An antibody Fv modelled against a ribonuclease P protein

A proline, set in a loop between a helix and a strand, marked the centre of the site studied here. The target was the ribonuclease P protein component from Zavarzinella, and the binder was an antibody Fv, its heavy (HC) and light (LC) chains each numbered sequentially. All structures and effects described here were computed, with each predicted complex assessed at its interface, and none was measured.

Target sequence: MPRFRPYEHLRRAADFQAVYDRRRSAANGILVVYARENGMAYSRVGLSVSKKFGSAVRRNRIRRLLREAYRLSKEELPTGYDFVLVPRPRDDYALGDIRESLGKLVKQAVKKIEKDAQEPKPAEEPT

Starting Fv: VH: EVQLQQSGAELVKPGASVKLSCTASGFPSGPYDMHWVKQRPEKGLEWIGRIIMGFGGIKYDPKFQDKATITADTSSNTAYLQLSSLTSEDTAVYYCAGTRIIDKVYWGQGTTLTVSS VL: DIQMTQSPASLSASVGETVTITCRASGNVYSRLAWYQQKQGKSPQLLVYNANKLADGVPSRFSGSGSGTQYSLKINSLQPEDFGSYYCQHNFIFPLTFGGGTKLEIK

Predicted complex (target, then binder):
Amino acid sequence: MPRFRPYEHLRRAADFQAVYDRRRSAANGILVVYARENGMAYSRVGLSVSKKFGSAVRRNRIRRLLREAYRLSKEELPTGYDFVLVPRPRDDYALGDIRESLGKLVKQAVKKIEKDAQEPKPAEEPT
Amino acid sequence: EVQLQQSGAELVKPGASVKLSCTASGFPSGPYDMHWVKQRPEKGLEWIGRIIMGFGGIKYDPKFQDKATITADTSSNTAYLQLSSLTSEDTAVYYCAGTRIIDKVYWGQGTTLTVSS
Amino acid sequence: DIQMTQSPASLSASVGETVTITCRASGNVYSRLAWYQQKQGKSPQLLVYNANKLADGVPSRFSGSGSGTQYSLKINSLQPEDFGSYYCQHNFIFPLTFGGGTKLEIK
Repeated sequence: MPRFRPYEHLRRAADFQAVYDRRRSAANGILVVYARENGMAYSRVGLSVSKKFGSAVRRNRIRRLLREAYRLSKEELPTGYDFVLVPRPRDDYALGDIRESLGKLVKQAVKKIEKDAQEPKPAEEPT
Repeated sequence: EVQLQQSGAELVKPGASVKLSCTASGFPSGPYDMHWVKQRPEKGLEWIGRIIMGFGGIKYDPKFQDKATITADTSSNTAYLQLSSLTSEDTAVYYCAGTRIIDKVYWGQGTTLTVSS
Repeated sequence: DIQMTQSPASLSASVGETVTITCRASGNVYSRLAWYQQKQGKSPQLLVYNANKLADGVPSRFSGSGSGTQYSLKINSLQPEDFGSYYCQHNFIFPLTFGGGTKLEIK
């Protein structure tokens, strides 16, 4: 039902790096969500699954679960952000738990971004 | 069923400010985008900006950045468009439009603003 | 910013005719292009999204096409209820600009 179109994927390493460089994230025992404003009328998502999770087959299963969780949840998520989803190591993953975590963590990460827009930047930053 | 109800017509003097409202009902829970659109008499549609209801994420067309202020009250599902330093160029119908999915866009009935000396 | 150039600005046609309205973007909008109909005295209504997908309840005589920077709305077998104004809008990057509109009058 909800579609996950090709243009909604983060694919380029530079795009992943831009999300990490924004330094806004939220995490729980299941998932870390990084977020950045993207200037687009839609959101994009990238997946980062470490090789330490095991075989290619296991990693692809985790990627499919994350992708499906995002696809089923995207109508409930804000638009105009790039997200990077990083699963935490666990014995098993349930789609429902991933969806619940995704919804909460996206909300938290985006709220941090929106707080930045409301507050003057400190002049403490180096270059 | 989703419905957007806008505030009534306004007659205001040049130099004043006005705050227009748009109240949504019937959206499923979760965020949705609320857009503001201007239409001057016998003119086309102009996108002013949008807010993500429940989150913020406010964006403006640069042409309206010093004219318009978009806000919302999540508890009442109401978005606001404030227009400052009104001139005759601000005389128009103002629409709100709400959407969660790209294939469904819900429009308010429009609010007529007349700026007259 | 992406600007949308819509043509023609006005059009007269008879019931039963086929008409085409065009919309050109100043930059690629990747088929994130909508068409709206606005009847006299009414709010706009979505006809087409993603360049070629009909919104629910829109008659099949309407069709959208195009990609990149060039898009079209076609109305086959024009009906009396089709007169009004038509607008394209992209929803790719902010600002989400509209085309200038096409006023369609039925002879």

In the starting model, HC P31, I52 and F55 surrounded that proline, target P78, while HC D33 hydrogen-bonded to target T79. The LC lay along a second target loop, G39 to Y42. Each variant was made from, and compared with, the best design up to that point, called the working design.

1. LC F92Q, in CDR-L3, left predicted binding essentially unchanged. Glutamine kept the main-chain hydrogen bond to target A41 and replaced ring packing against target Y42 with a hydrogen bond. Elsewhere, HC R100 lost its bond to the target E75 backbone, and LC R32 its packing against target Y7. Gains and losses may have cancelled, and the mutation was not kept.

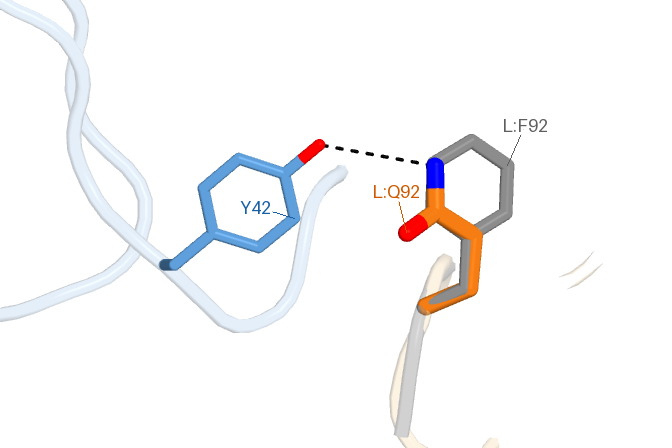
LC F92Q beside target Y42, with the old side chain gray, the new one orange and target residues blue. These views use one predicted model apiece and draw its polar contacts as dashes; some don't hold up in repeat predictions, and the text doesn't count them.

2. HC F55Y, in CDR-H2, was predicted to boost binding and entered the working design. Tyrosine lay against target P78, K107 and V110, just as phenylalanine had, so the contacts did not explain the gain. A ring with a polar tip plausibly suited a patch that mixed nonpolar and charged side chains.

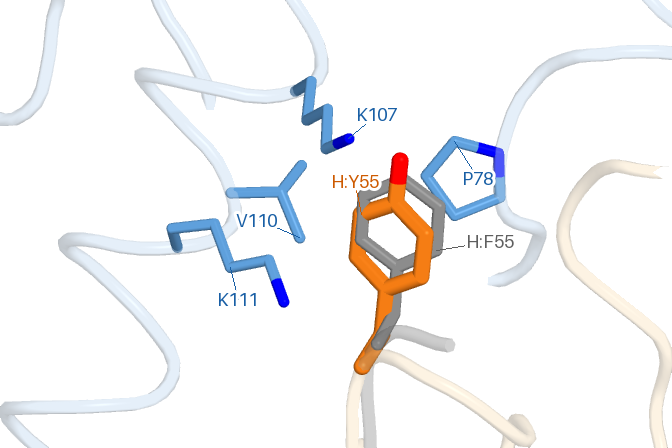
HC F55Y with target P78, K107, V110 and K111.

3. HC I52P, HC R100E and LC L96Y together scored far below the working design and were discarded. No reliable complex was predicted. Previously, HC I52 had grazed target P78, T79 and Y81, HC R100 had lain loosely beside target E75 and E76, and LC L96 had rested on target A41. Charge repulsion, a distorted loop or crowding could each have contributed, but no mutation could be singled out.

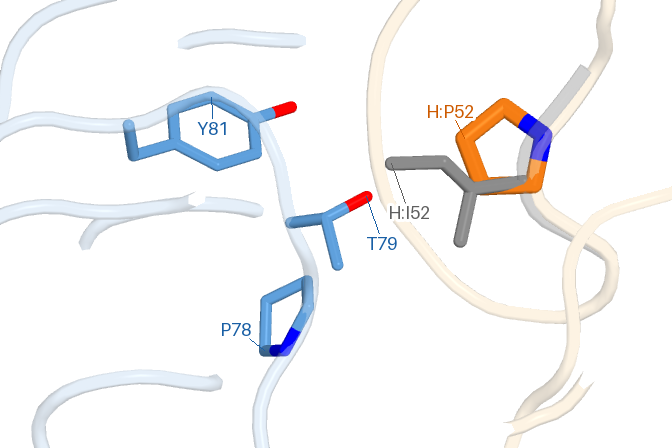
HC I52P, overlaid on the earlier pose, with target P78, T79 and Y81.

4. HC R50E, in CDR-H2, was predicted to destabilize the complex severely and was dropped. Arginine had hydrogen-bonded to target T79, whereas the variant had no dependable placement on the target. Glutamate is shorter, oppositely charged and normally unable to donate a hydrogen bond, so it probably could not fill the same role.

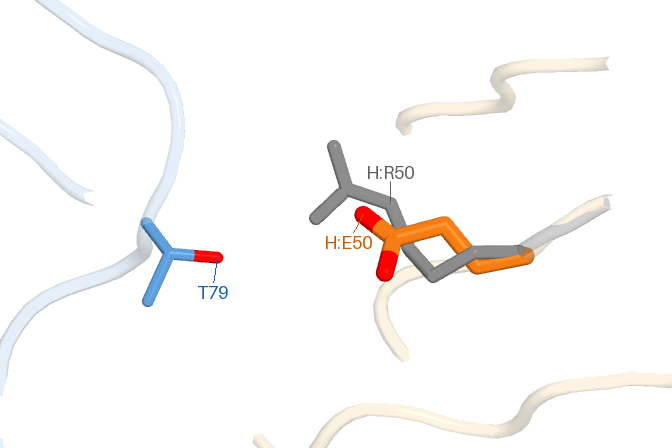
HC R50E, superposed on the earlier pose, with target T79.

5. With HC I101V, in CDR-H3, the modelled interaction got stronger, and valine was carried forward. Both residues packed against target E75, leaving the cause unclear. The smaller branched side chain may simply have fitted more comfortably against the helix.

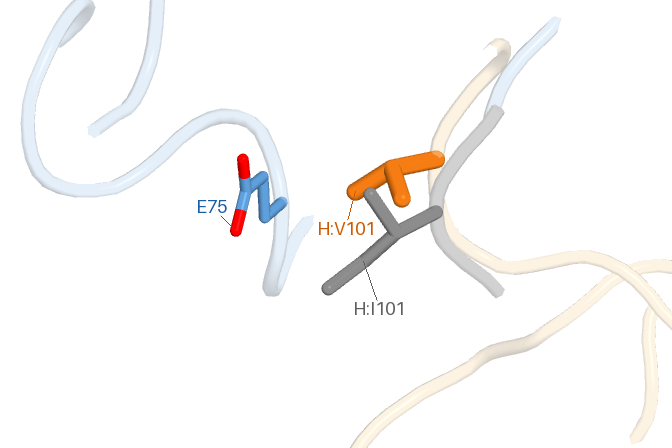
HC I101V next to target E75.

6. HC R50H, HC Y55K and LC F92Y, introduced together, greatly reduced predicted binding and were not retained. In the working design, HC R50 had only brushed target T79, HC Y55 had covered target P78, K107 and V110, and LC F92 had engaged target A41 and Y42. The variant could not be positioned with confidence. Exchanging a ring for a positive charge near target K107 was a plausible liability, although it was not tested alone.

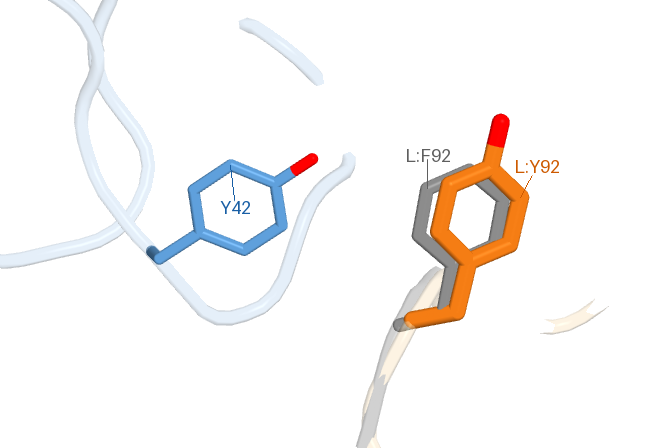
LC F92Y, overlaid on the earlier pose, with target Y42.

7. HC G57S, in CDR-H2, was predicted to diminish binding sharply, so glycine stayed. Its backbone had hydrogen-bonded to target E114, while serine made only glancing contact with E114 and Y81. HC P31 also lost its packing on target L77, and HC I52 on target P78. In this background, the added side chain apparently unsettled the neighbouring contacts without forming a bond of its own.

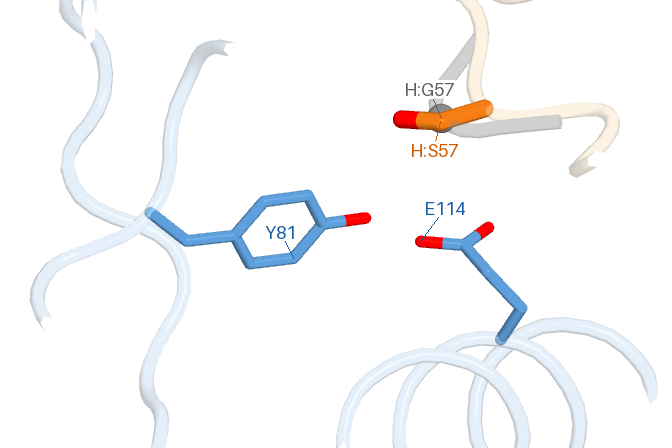
HC G57S with target Y81 and E114.

8. HC D33E, in CDR-H1, scored far below the working design and was set aside. Aspartate had hydrogen-bonded to target T79, but with glutamate no trustworthy binding arrangement emerged. Since the charge was the same, the extra methylene may have been hard to accommodate among the surrounding residues as they then stood.

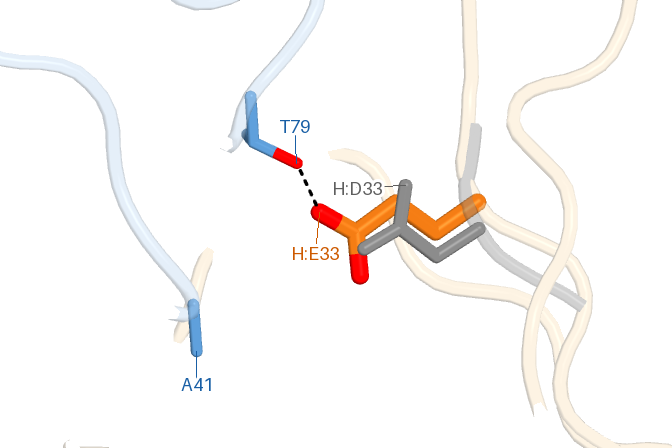
HC D33E with target A41 and T79.

9. LC F92Q, now alongside HC Y55 and V101, again left predicted binding about level and was not adopted. Glutamine preserved the main-chain bond to target A41 and this time both packed against and hydrogen-bonded to target Y42. The position seemed to accept an amide as readily as a phenyl ring, perhaps because the backbone bond was available to either.

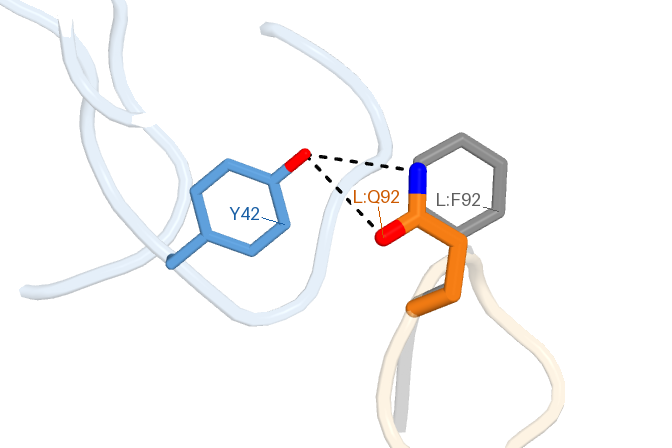
LC F92Q against target Y42.

10. HC V101H made the modelled interaction much weaker, and valine was retained. Valine had packed against target E75, whereas the histidine variant gave no credible docked structure. Together with the earlier preference for valine over isoleucine, this suggested a position with little room, better suited to a compact aliphatic group than to a polar ring.

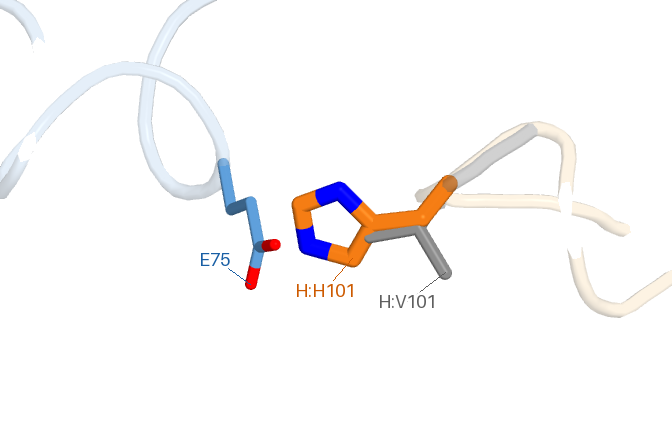
HC V101H, superposed on the earlier pose, with target E75.

11. HC P31K, HC D33E and LC F92Q together improved predicted binding, and all three joined the working design. HC P31 had packed on target E76, L77 and P78; lysine kept the E76 contact and hydrogen-bonded to the backbone of E75 and L77. HC E33 bonded to target T79 as aspartate had, and LC Q92 engaged target A41 and Y42 as in variant 9. New hydrogen bonds linked HC S29 to target E76, HC R50 to the T79 backbone and HC Y55 to the E76 backbone. Meanwhile, HC G54 lost its bond to target K111, HC R100 its bond to the E75 backbone, and LC R32 its packing on target Y7. Lysine plausibly suited the acidic end of the helix, and removing proline may have let CDR-H1 accommodate the glutamate that had fared poorly alone. The gain, however, could be assigned only to the combination.

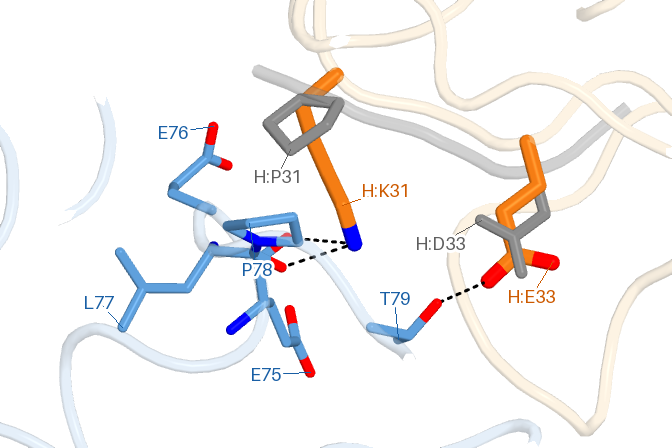
HC P31K and D33E with target E75, E76, L77, P78 and T79.

12. LC L96E, in CDR-L3, was predicted to destabilize the complex greatly and was rejected. Leucine had made only light contact with target A41, yet the variant could not be docked convincingly. That contact alone hardly explained the result; a charge beside the alanine, in a position that usually also faces the HC, may have been costly to bury.

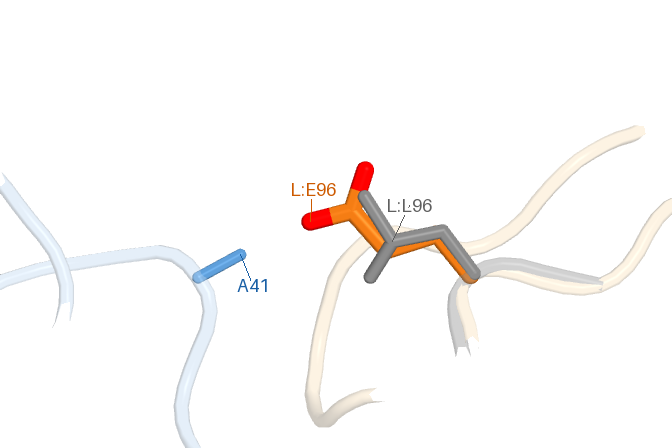
LC L96E, overlaid on the earlier pose, with target A41.

13. HC S29W, LC I93Q and LC F94L together scored far below the working design, which was left as it stood. Tryptophan gave up the serine's hydrogen bond to target E76 and found no stable contact. LC Q93 merely skimmed the loop where isoleucine had packed on target M40. LC L94 kept the main-chain bond to target G39 and the packing on A41, but lost the ring's packing on G39 and M40. HC K31 also lost its hold on target E75, E76 and L77, and new HC R100 contacts with target K74 and E75 evidently did not compensate. Both patches had loosened, so no single mutation could be blamed.

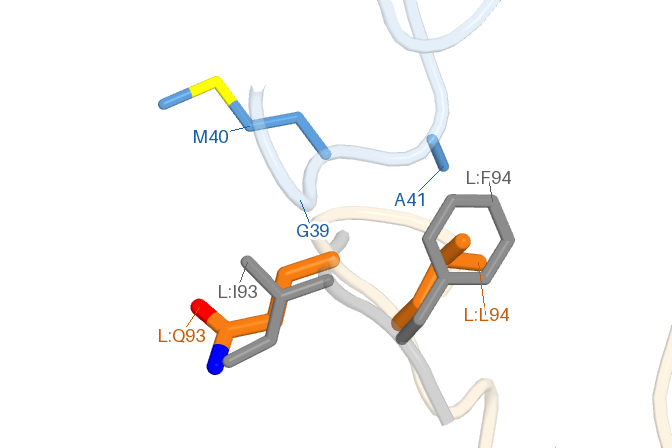
LC F94L and I93Q with target G39, M40 and A41.

14. HC G57S, revisited in the updated background, was predicted to stabilize the complex and was kept. In place of glycine's backbone bond to target E114, serine packed against E114 and hydrogen-bonded to target Y81. The contrast with variant 7 suggested that the mutations of variant 11 had adjusted the interface enough for serine to reach the tyrosine.

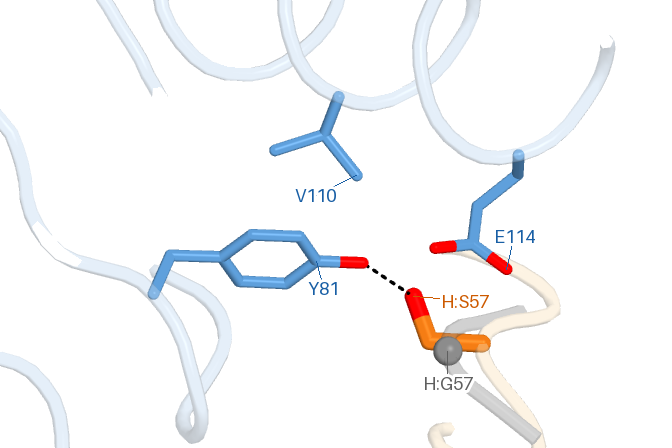
HC G57S with target Y81, V110 and E114.

Variant 14 was the best design overall, with a confidently modelled interface and predicted binding far above that of the starting Fv. It carried HC P31K, D33E, F55Y, G57S and I101V, together with LC F92Q.

Final Fv: VH: EVQLQQSGAELVKPGASVKLSCTASGFPSGKYEMHWVKQRPEKGLEWIGRIIMGYGSIKYDPKFQDKATITADTSSNTAYLQLSSLTSEDTAVYYCAGTRVIDKVYWGQGTTLTVSS VL: DIQMTQSPASLSASVGETVTITCRASGNVYSRLAWYQQKQGKSPQLLVYNANKLADGVPSRFSGSGSGTQYSLKINSLQPEDFGSYYCQHNQIFPLTFGGGTKLEIK

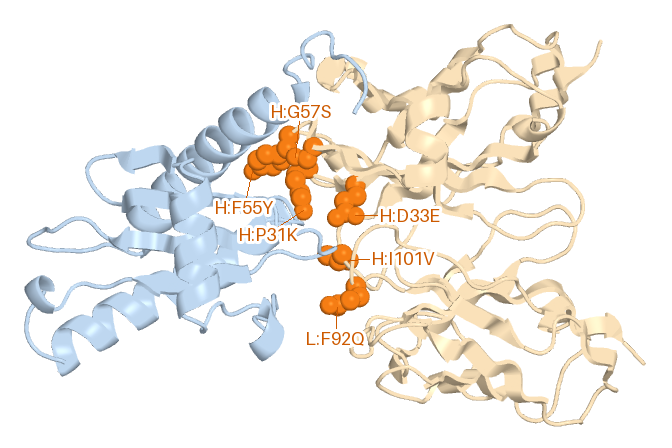
The whole final complex, with the target pale blue, the binder pale orange and side chains differing from the start as orange spheres.

Overall, the predictions favored a binder that gripped two patches. Around target E75 to T79, they favored hydrogen-bonding and basic residues: HC S29, K31 and R100, the last forming a salt bridge with target E76 in the final model. Target T79 was met by a carboxylate at HC 33, while HC I52 and an aromatic ring at HC 55, preferably tyrosine, covered target P78. A small aliphatic residue suited HC 101. At target G39 to Y42, the preferred designs paired main-chain hydrogen bonds from LC 92 and 94 with nonpolar packing by LC I93, F94 and L96. Either phenylalanine or glutamine served at LC 92, and LC R32 bonded to target Y7.

The predictions disfavored glutamate at HC 50 or LC 96 and histidine at HC 101. Glutamate at HC 33 and serine at HC 57 depended on context: each was strongly disfavored when first tried alone, and appeared in an improved design only when other residues had also changed.